Shaping a nanobody for a Halogranum DprA winged helix domain

How can a binder cover exposed hydrophobic side chains while satisfying the charges and backbone groups between them? This site on the DprA winged helix domain-containing protein from Halogranum poses that problem, mixing tyrosine, proline and leucine with acidic and basic residues. All structures here, and all changes in binding, come from prediction rather than measurement.

Target sequence: MRNSRTPLSASAEEALDLLRPEIEATSTGLSRSTAESRLADREFTADDAAAVLTELLQKGYLYEVDGLLRLP

Starting nanobody: EVQLVESGGGLVQAGGSLRLSCAASGFTVSDYFMTWYRQAPGKEREWVAAIFIYFGPVYADSVKGRFTISRDNSKNTVYLQMNSLKPEDTAVYYCNVQFYSASGPDKEYWGQGTQVTVSS

Backbone model:
Amino acid sequence: MRNSRTPLSASAEEALDLLRPEIEATSTGLSRSTAESRLADREFTADDAAAVLTELLQKGYLYEVDGLLRLP
Amino acid sequence: EVQLVESGGGLVQAGGSLRLSCAASGFTVSDYFMTWYRQAPGKEREWVAAIFIYFGPVYADSVKGRFTISRDNSKNTVYLQMNSLKPEDTAVYYCNVQFYSASGPDKEYWGQGTQVTVSS
């Protein structure tokens, strides 16, 4: 077993874990605004939600197709 | 300056193979998620395949099992290996990188494209 050496911040990892089941539940993905709203429900500020989504997208832990977030 | 230059397109008979290259400059391909798109005449640009930093690649259903995206970090180049080509694969193929900032999507870069023509 090799432990993950991801460069994600702790808050980005938490955000990914929160969003993963919702993204997996849809066949088309989750809009960025819906994802931000879900993170705000879990005590992320608007700024923190935007920052963690940006980190996840930039590092490819999420990607966008037709404006919808998906898991690789 | 960020640039993407596609090459490797050409004319091929149905059932044949081509390998496209996307040579990148101004950034390191292994640090970013990268994508191939294609556009046939009179059609909207279609997402084809993506390669990720930490995960396996993903493909559009229409090409899954036939196309393979990969990269060579020593050449700063992303490839699209296209096997079992069909006339429906005829298009200009583009590579793409999307950069993000704290406020969301930032600069997006496209190559000039490389023509793939599949004859029956």
């Amino acid at each position: 077993m090799r432990n993950s050496r991801t460069p994600l911040s702790a808050s980005a990892e938490e955000a990914l874990d929160l969003l993963r089941p919702e993204i997996e539940a849809t066949s088309t993905g989750l809009s960025r605004s819906t994802a931000e709203s879900r993170l705000a429900d879990r005590e992320f500020t608007a700024d923190d939600a935007a920052a963690v989504l940006t980190e996840l997208l930039q590092k490819g832990y999420l990607y966008e197709v037709d404006g919808l977030l998906r898991l690789p | 300056e960020v640039q993407l230059v596609e090459s490797g397109g050409g004319l091929v008979q149905a059932g044949g193979s081509l390998r496209l290259s996307c040579a990148a400059s101004g950034f390191t391909v292994s640090d970013y998620f990268m994508t191939w798109y294609r556009q046939a005449p009179g059609k909207e640009r279609e997402w084809v395949a993506a390669i990720f930093i930490y995960f396996g690649p993903v493909y559009a259903d229409s090409v899954k099992g036939r196309f393979t995206i990969s990269r060579d970090n020593s050449k700063n180049t992303v490839y699209l290996q296209m096997n079992s080509l069909k006339p429906e694969d005829t298009a200009v193929y583009y590579c793409n990188v999307q950069f993000y900032s704290a406020s969301g999507p930032d600069k997006e870069y496209w190559g000039q494209g490389t023509q793939v023509t599949v004859s029956s």

Numbering runs sequentially along each chain and follows no antibody scheme. Initially, the binder's CDR1 rests Tyr32 on target Gln58 and Phe33 on target Tyr63. CDR2 covers a patch around target Tyr61, Tyr63 and Pro72, while CDR3 meets the target helix bearing Thr54, Leu57 and Gln58. Every edit is in the binder, and each variant is compared with the parent sequence, the best design so far.

1. What happens when p.Tyr54Val and p.Phe55Leu make two CDR2 aromatics aliphatic? Result: The modelled interaction gets weaker. In the parent sequence, binder Tyr54 lies against target Pro7 and Tyr61, and binder Phe55 against target Tyr61 and Pro72. The variant cannot be placed reliably. Smaller side chains may cover this patch less well, but neither edit can be blamed alone.

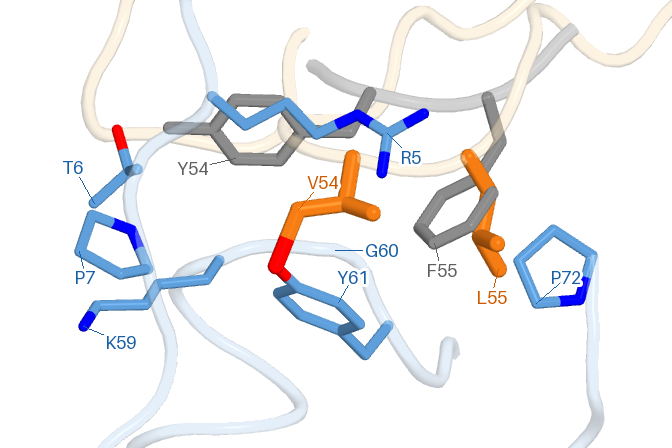
Edits p.Tyr54Val and p.Phe55Leu, with old side chains gray, new ones orange and target residues, including Pro7, Tyr61 and Pro72, blue. Dashes in these pictures mark polar contacts in a single prediction; some don't hold up in repeat predictions, and the text doesn't count them.

2. How does p.Phe52Val, also in CDR2, fare? Result: It underperforms in silico. The binder's phenylalanine spans target Gly60, Tyr63 and Pro72, and with valine no dependable binding geometry emerges. Reduced hydrophobic coverage is a plausible cost, at least among these neighbouring residues.

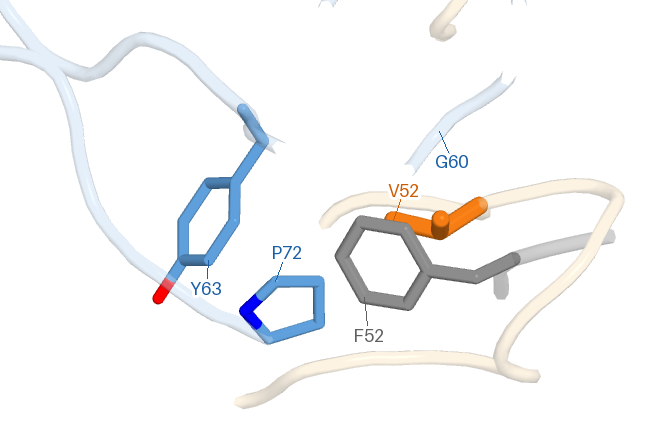
Edit p.Phe52Val beside target Gly60, Tyr63 and Pro72.

3. What does p.Phe99Pro do in CDR3? Result: It is expected to hurt. Binder Phe99 only grazes target Gln58, so lost contact explains little, and the variant's placement is uncertain. Proline restricts the backbone and removes an amide hydrogen, which may disturb the loop.

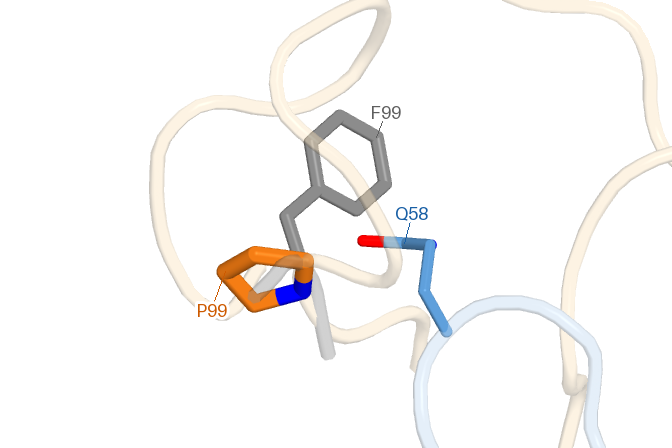
Edit p.Phe99Pro near target Gln58, with the designs superimposed.

4. Does adding a small CDR3 side chain through p.Gly104Ser matter? Result: The modelled interaction gets stronger, and the edit is carried forward. Binder Gly104 brushes target Arg32 and Thr54, whereas serine makes no lasting contact. Elsewhere, binder Asp106 gains a salt bridge to target Arg32, while hydrogen bonds from binder Tyr100 to target Glu64 and from the binder's Ser101 backbone to target Thr54 disappear. Serine is less flexible than glycine and may act indirectly, by favoring another loop shape.

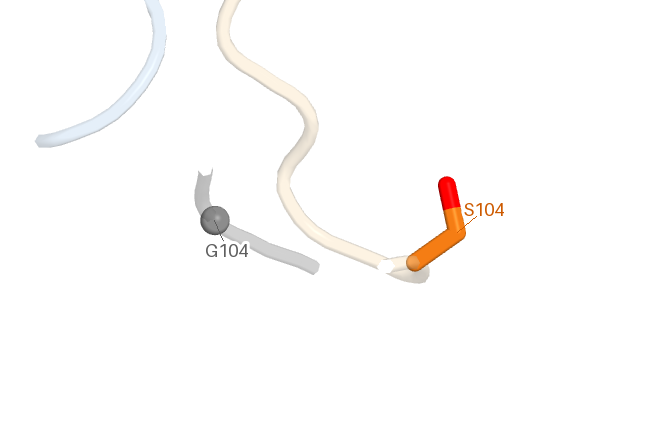
Edit p.Gly104Ser in superimposed designs, with no target residue near enough to draw.

5. What follows from pairing p.Phe55Ile in CDR2 with p.Tyr100Asp in CDR3? Result: The variant underperforms by a wide margin in silico. Binder Phe55 covers target Gly60, Tyr61 and Pro72, while binder Tyr100 leans on target Leu57 and makes a backbone hydrogen bond to target Gln58. The variant has no trustworthy bound arrangement. Losing either ring, or bringing a charge beside leucine, could be responsible.

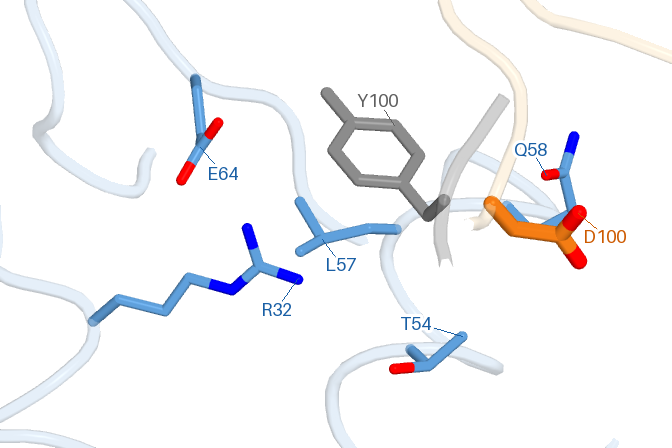
Edit p.Tyr100Asp near target Leu57, Gln58 and Glu64, with the designs superimposed.

6. And p.Tyr100Leu alone, which keeps the position hydrophobic? Result: The modelled interaction gets much weaker. Leucine could in principle preserve both the packing on target Leu57 and the backbone bond to target Gln58, yet the complex becomes poorly defined. Hydrophobicity alone seems insufficient here.

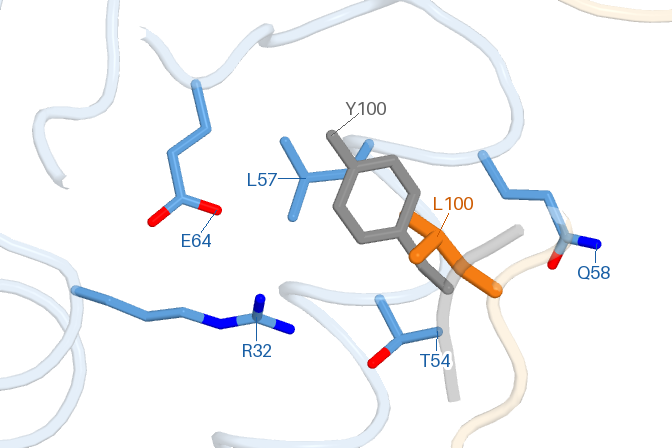
Edit p.Tyr100Leu with target Leu57, Gln58 and Glu64.

7. How do p.Phe52Val and p.Tyr54Gln behave together in CDR2? Result: The pair outperforms the parent sequence in silico, and both edits are kept. Binder Val52 still reaches target Gly60, Tyr63 and Pro72. Binder Gln54 trades tyrosine's contacts with target Pro7 and Tyr61 for packing on target Arg5 and hydrogen bonds to the backbone of target Thr6 and Lys59. Binder Ala102 now meets target Thr54, while binder Tyr32 and Ile53 lose their packing on target Gln58 and Lys59, respectively. Since valine alone underperforms in variant 2, the glutamine bonds are an attractive explanation, although the edits may cooperate and binder Ser104 is now present too.

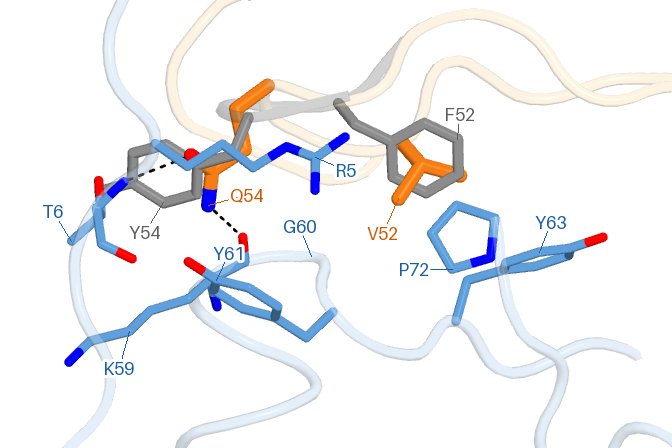
Edits p.Phe52Val and p.Tyr54Gln among target Arg5, Thr6, Lys59, Tyr63 and Pro72.

8. What comes of adding one carbon at each of two CDR2 positions, with p.Val52Ile and p.Val58Ile? Result: The combination is expected to hurt. Binder residue 52 still touches target Gly60, Tyr63 and Pro72, and binder residue 58 still touches target Tyr63. These unchanged contacts do not explain the loss, though crowding is possible.

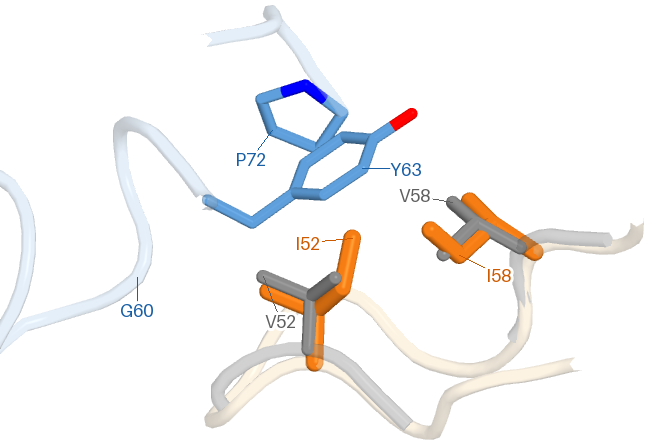
Edits p.Val52Ile and p.Val58Ile around target Gly60, Tyr63 and Pro72.

9. What if p.Ile53Asn makes CDR2 more polar? Result: The modelled interaction weakens. Binder Ile53 only skims target residues Leu57 to Gly60. Asparagine settles against target Lys59, and binder Tyr100 regains its hydrogen bond to target Glu64. The added contacts leave the outcome unexplained.

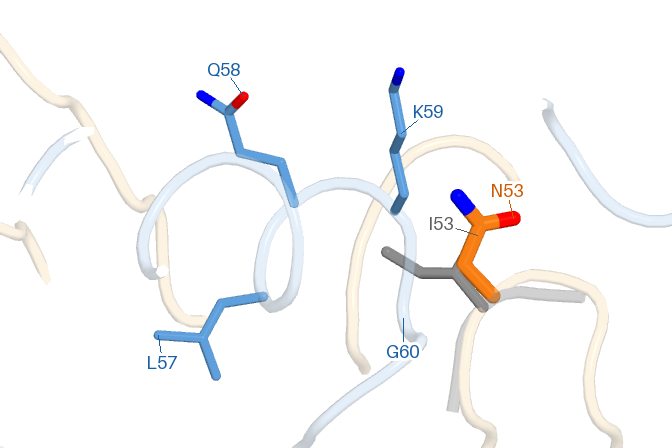
Edit p.Ile53Asn alongside target Leu57, Gln58, Lys59 and Gly60.

10. How does CDR3 respond to p.Tyr100His? Result: Predicted binding is about the same, and the parent sequence stays. Histidine retains the packing on target Leu57 and the backbone bond to target Gln58, while binder Gln98 gains a hydrogen bond to the target's Glu64 backbone. Set against leucine, this suggests that a flat aromatic ring is the useful feature.

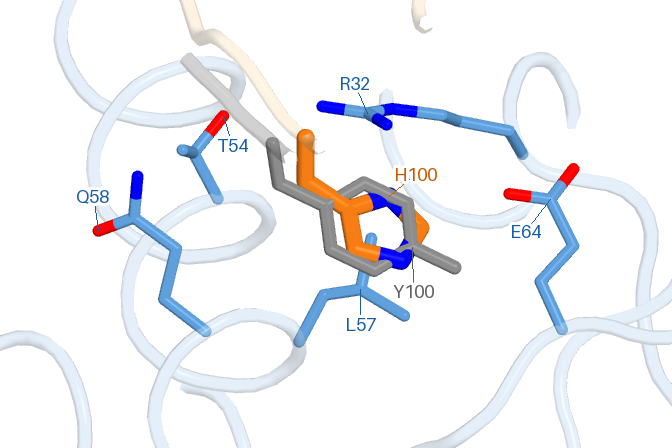
Edit p.Tyr100His with target Leu57, Gln58 and Glu64.

11. What is the effect of removing a CDR3 charge with p.Asp106Pro? Result: The variant performs much like the parent sequence in silico and is not adopted. Binder Asp106 pairs with target Arg32 but also sits near the negative target Glu64, which proline merely brushes. Losing an attraction and a repulsion together may roughly cancel out.

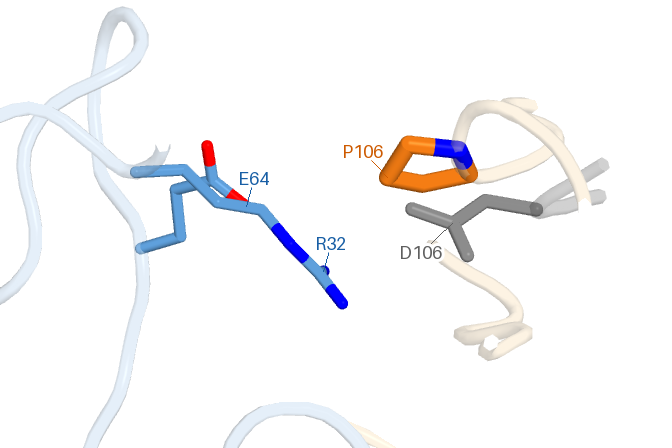
Edit p.Asp106Pro near target Arg32 and Glu64.

12. What about two new rings, from p.Val58Trp in CDR2 and p.Ser101His in CDR3? Result: They are expected to hurt greatly. Binder Val58 sits against target Tyr63, and binder Ser101 lightly contacts target Thr54 and Gln58. The variant finds no convincing position. Excess bulk at either site is a possible cause.

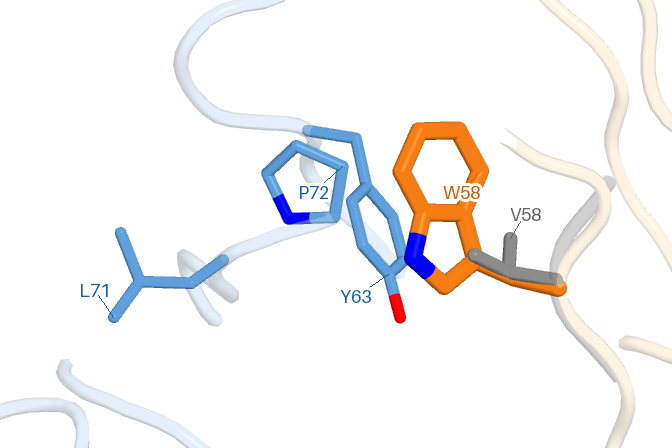
Edit p.Val58Trp near target Tyr63, Leu71 and Pro72, with the designs superimposed.

13. How does an acid in CDR1, from p.Phe33Glu, change things? Result: The modelled interaction gets far weaker. The binder loses the ring that rests on target Tyr63, and its placement becomes unreliable. A carboxylate may be costly to bury here, particularly near target Glu64.

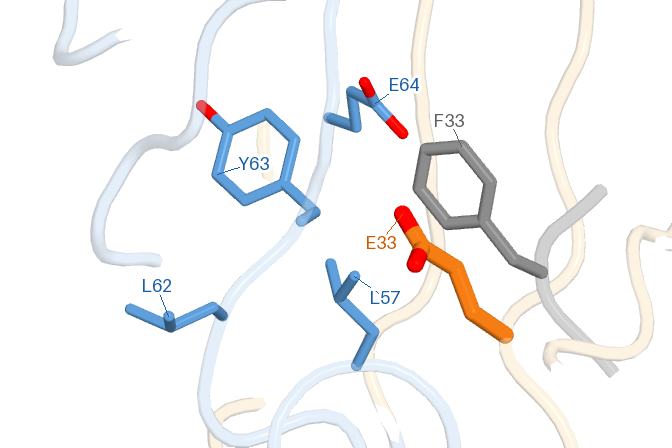
Edit p.Phe33Glu beside target Leu57, Leu62, Tyr63 and Glu64.

14. Where does p.Tyr100Asn in CDR3 lead? Result: It underperforms severely in silico. The parent sequence's contacts with target Leu57 and Gln58 cannot be confirmed in the uncertain complex. Asparagine shares some of histidine's hydrogen-bonding ability but probably offers too little packing surface.

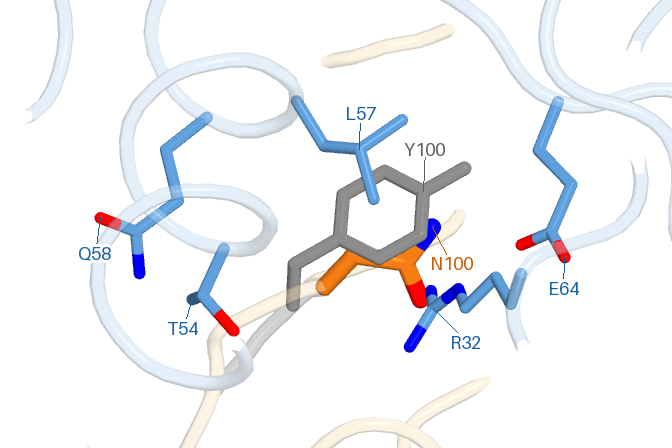
Edit p.Tyr100Asn near target Leu57, Gln58 and Glu64, with the designs superimposed.

15. And p.Tyr100Thr, with a hydroxyl on a short, branched side chain? Result: This edit is expected to hurt substantially. No clear binding mode emerges, and threonine presumably cannot reproduce the ring's broad contact with target Leu57.

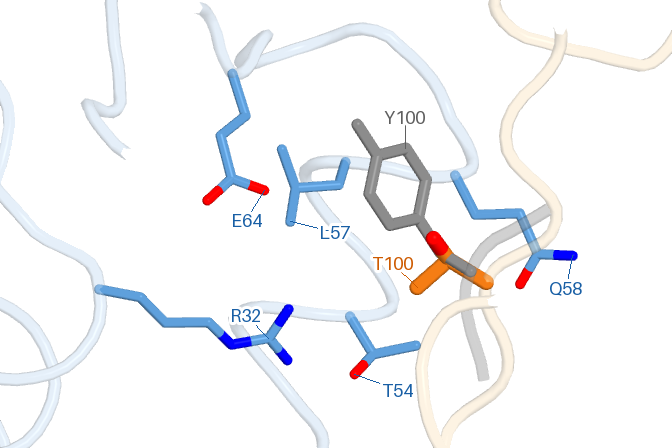
Edit p.Tyr100Thr with target Leu57, Gln58 and Glu64.

16. What happens when aromatics replace aromatics, through p.Phe33Trp in CDR1 and p.Phe55Tyr in CDR2? Result: The modelled interaction weakens sharply. Binder Phe33 meets target Tyr63, and binder Phe55 nestles among target Arg5, Gly60, Tyr61 and Pro72. The variant's geometry is unresolved. Either the larger indole or the added hydroxyl might fit poorly, and their effects cannot be separated.

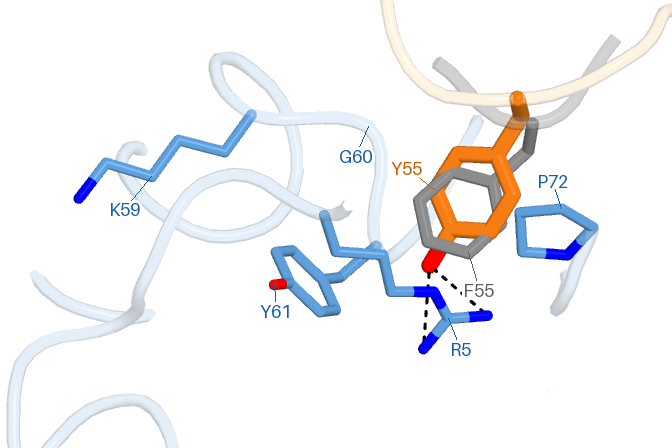
Edit p.Phe55Tyr among target Arg5, Gly60, Tyr61 and Pro72.

17. What does a neutral amide in CDR1, from p.Phe33Gln, bring? Result: The variant far outperforms the parent sequence in silico and replaces it. Binder residue 33 exchanges packing on target Tyr63 for a hydrogen bond to the target's Glu64 backbone. The framework joins in: binder Tyr37 bonds to the backbone of target Asp66, and binder Trp47 both packs against that aspartate and makes a backbone hydrogen bond to it. Glutamine resembles glutamate in size but is uncharged and can donate hydrogen bonds, which plausibly explains their opposite outcomes beside this strand.

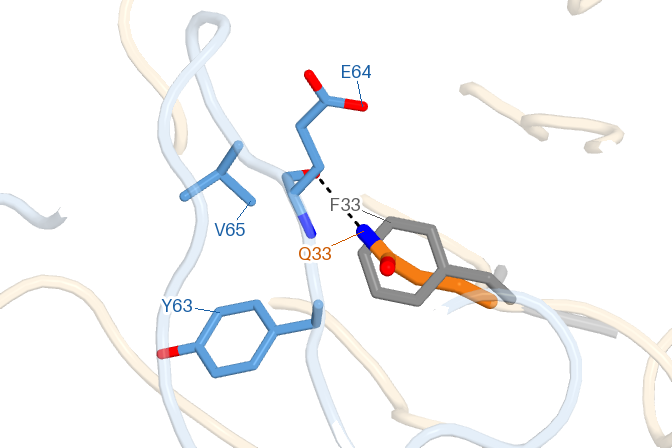
Edit p.Phe33Gln beside target Tyr63, Glu64 and Val65.

18. Does trimming CDR2 with p.Ile53Val make a difference? Result: The modelled interaction is essentially unchanged, so isoleucine stays. Its glancing contacts with target Leu57 to Gly60 give way to valine packing on target Lys59. Binder Gln54 also gains packing on that lysine, and binder Ala102 on target Ala51, without evident benefit.

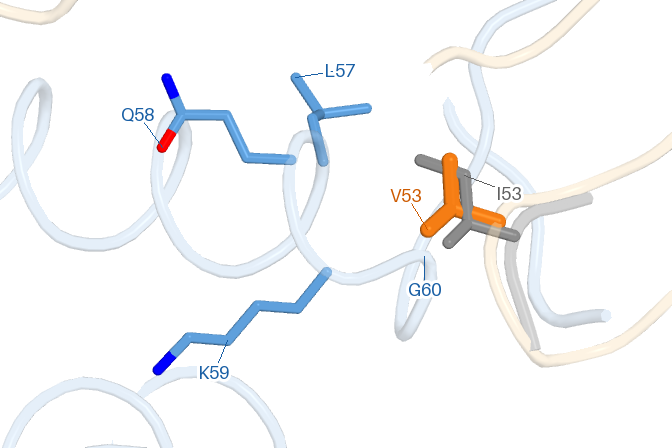
Edit p.Ile53Val alongside target Leu57, Gln58, Lys59 and Gly60.

The best design overall is variant 17, carrying p.Phe33Gln, p.Phe52Val, p.Tyr54Gln and p.Gly104Ser. It far outperforms the starting nanobody in silico, and its interface is predicted with confidence.

Final sequence: EVQLVESGGGLVQAGGSLRLSCAASGFTVSDYQMTWYRQAPGKEREWVAAIVIQFGPVYADSVKGRFTISRDNSKNTVYLQMNSLKPEDTAVYYCNVQFYSASSPDKEYWGQGTQVTVSS

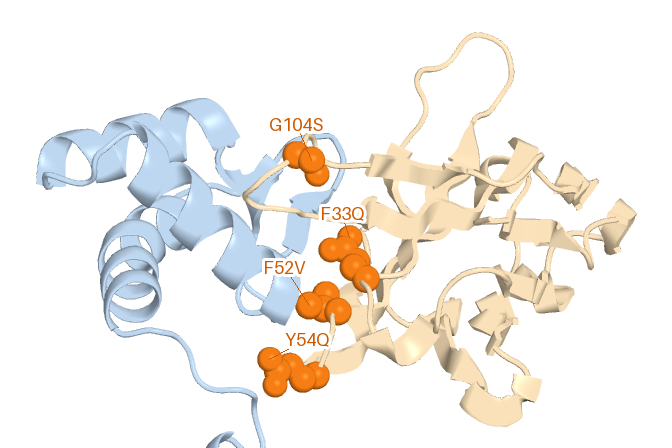
The final complex, with the target pale blue, the binder pale orange and side chains that differ from the start as orange spheres.

So what does this target want? The predictions favor neutral hydrogen-bonding groups facing its backbone. Binder Gln33 reaches the target strand at Glu64, and binder Gln54 reaches target Thr6 and Lys59. The binder's framework extends this surface, with Tyr37 and Trp47 engaging target Asp66, and the tryptophan also lying against target Tyr63, Val65 and Arg70.

For packing, the predictions favor an aromatic ring, tyrosine or histidine, at binder position 100 against target Leu57. Binder Val52, Phe55 and Val58 cover the patch around target Tyr61, Tyr63 and Pro72, although Val52 is favored only in a design that also has Gln54 and Ser104, and positions 55 and 58 are changed only in paired edits. Serine is preferred to glycine at binder position 104, and isoleucine or valine suits position 53. The salt bridge from binder Asp106 appears dispensable.

In the binder, the predictions argue against an acid at position 33, asparagine at 53, proline at 99 and nonaromatic residues at 100, and less certainly against extra bulk at 58 or replacing Phe55. They favor matching each side chain to its local surroundings over simply adding contacts.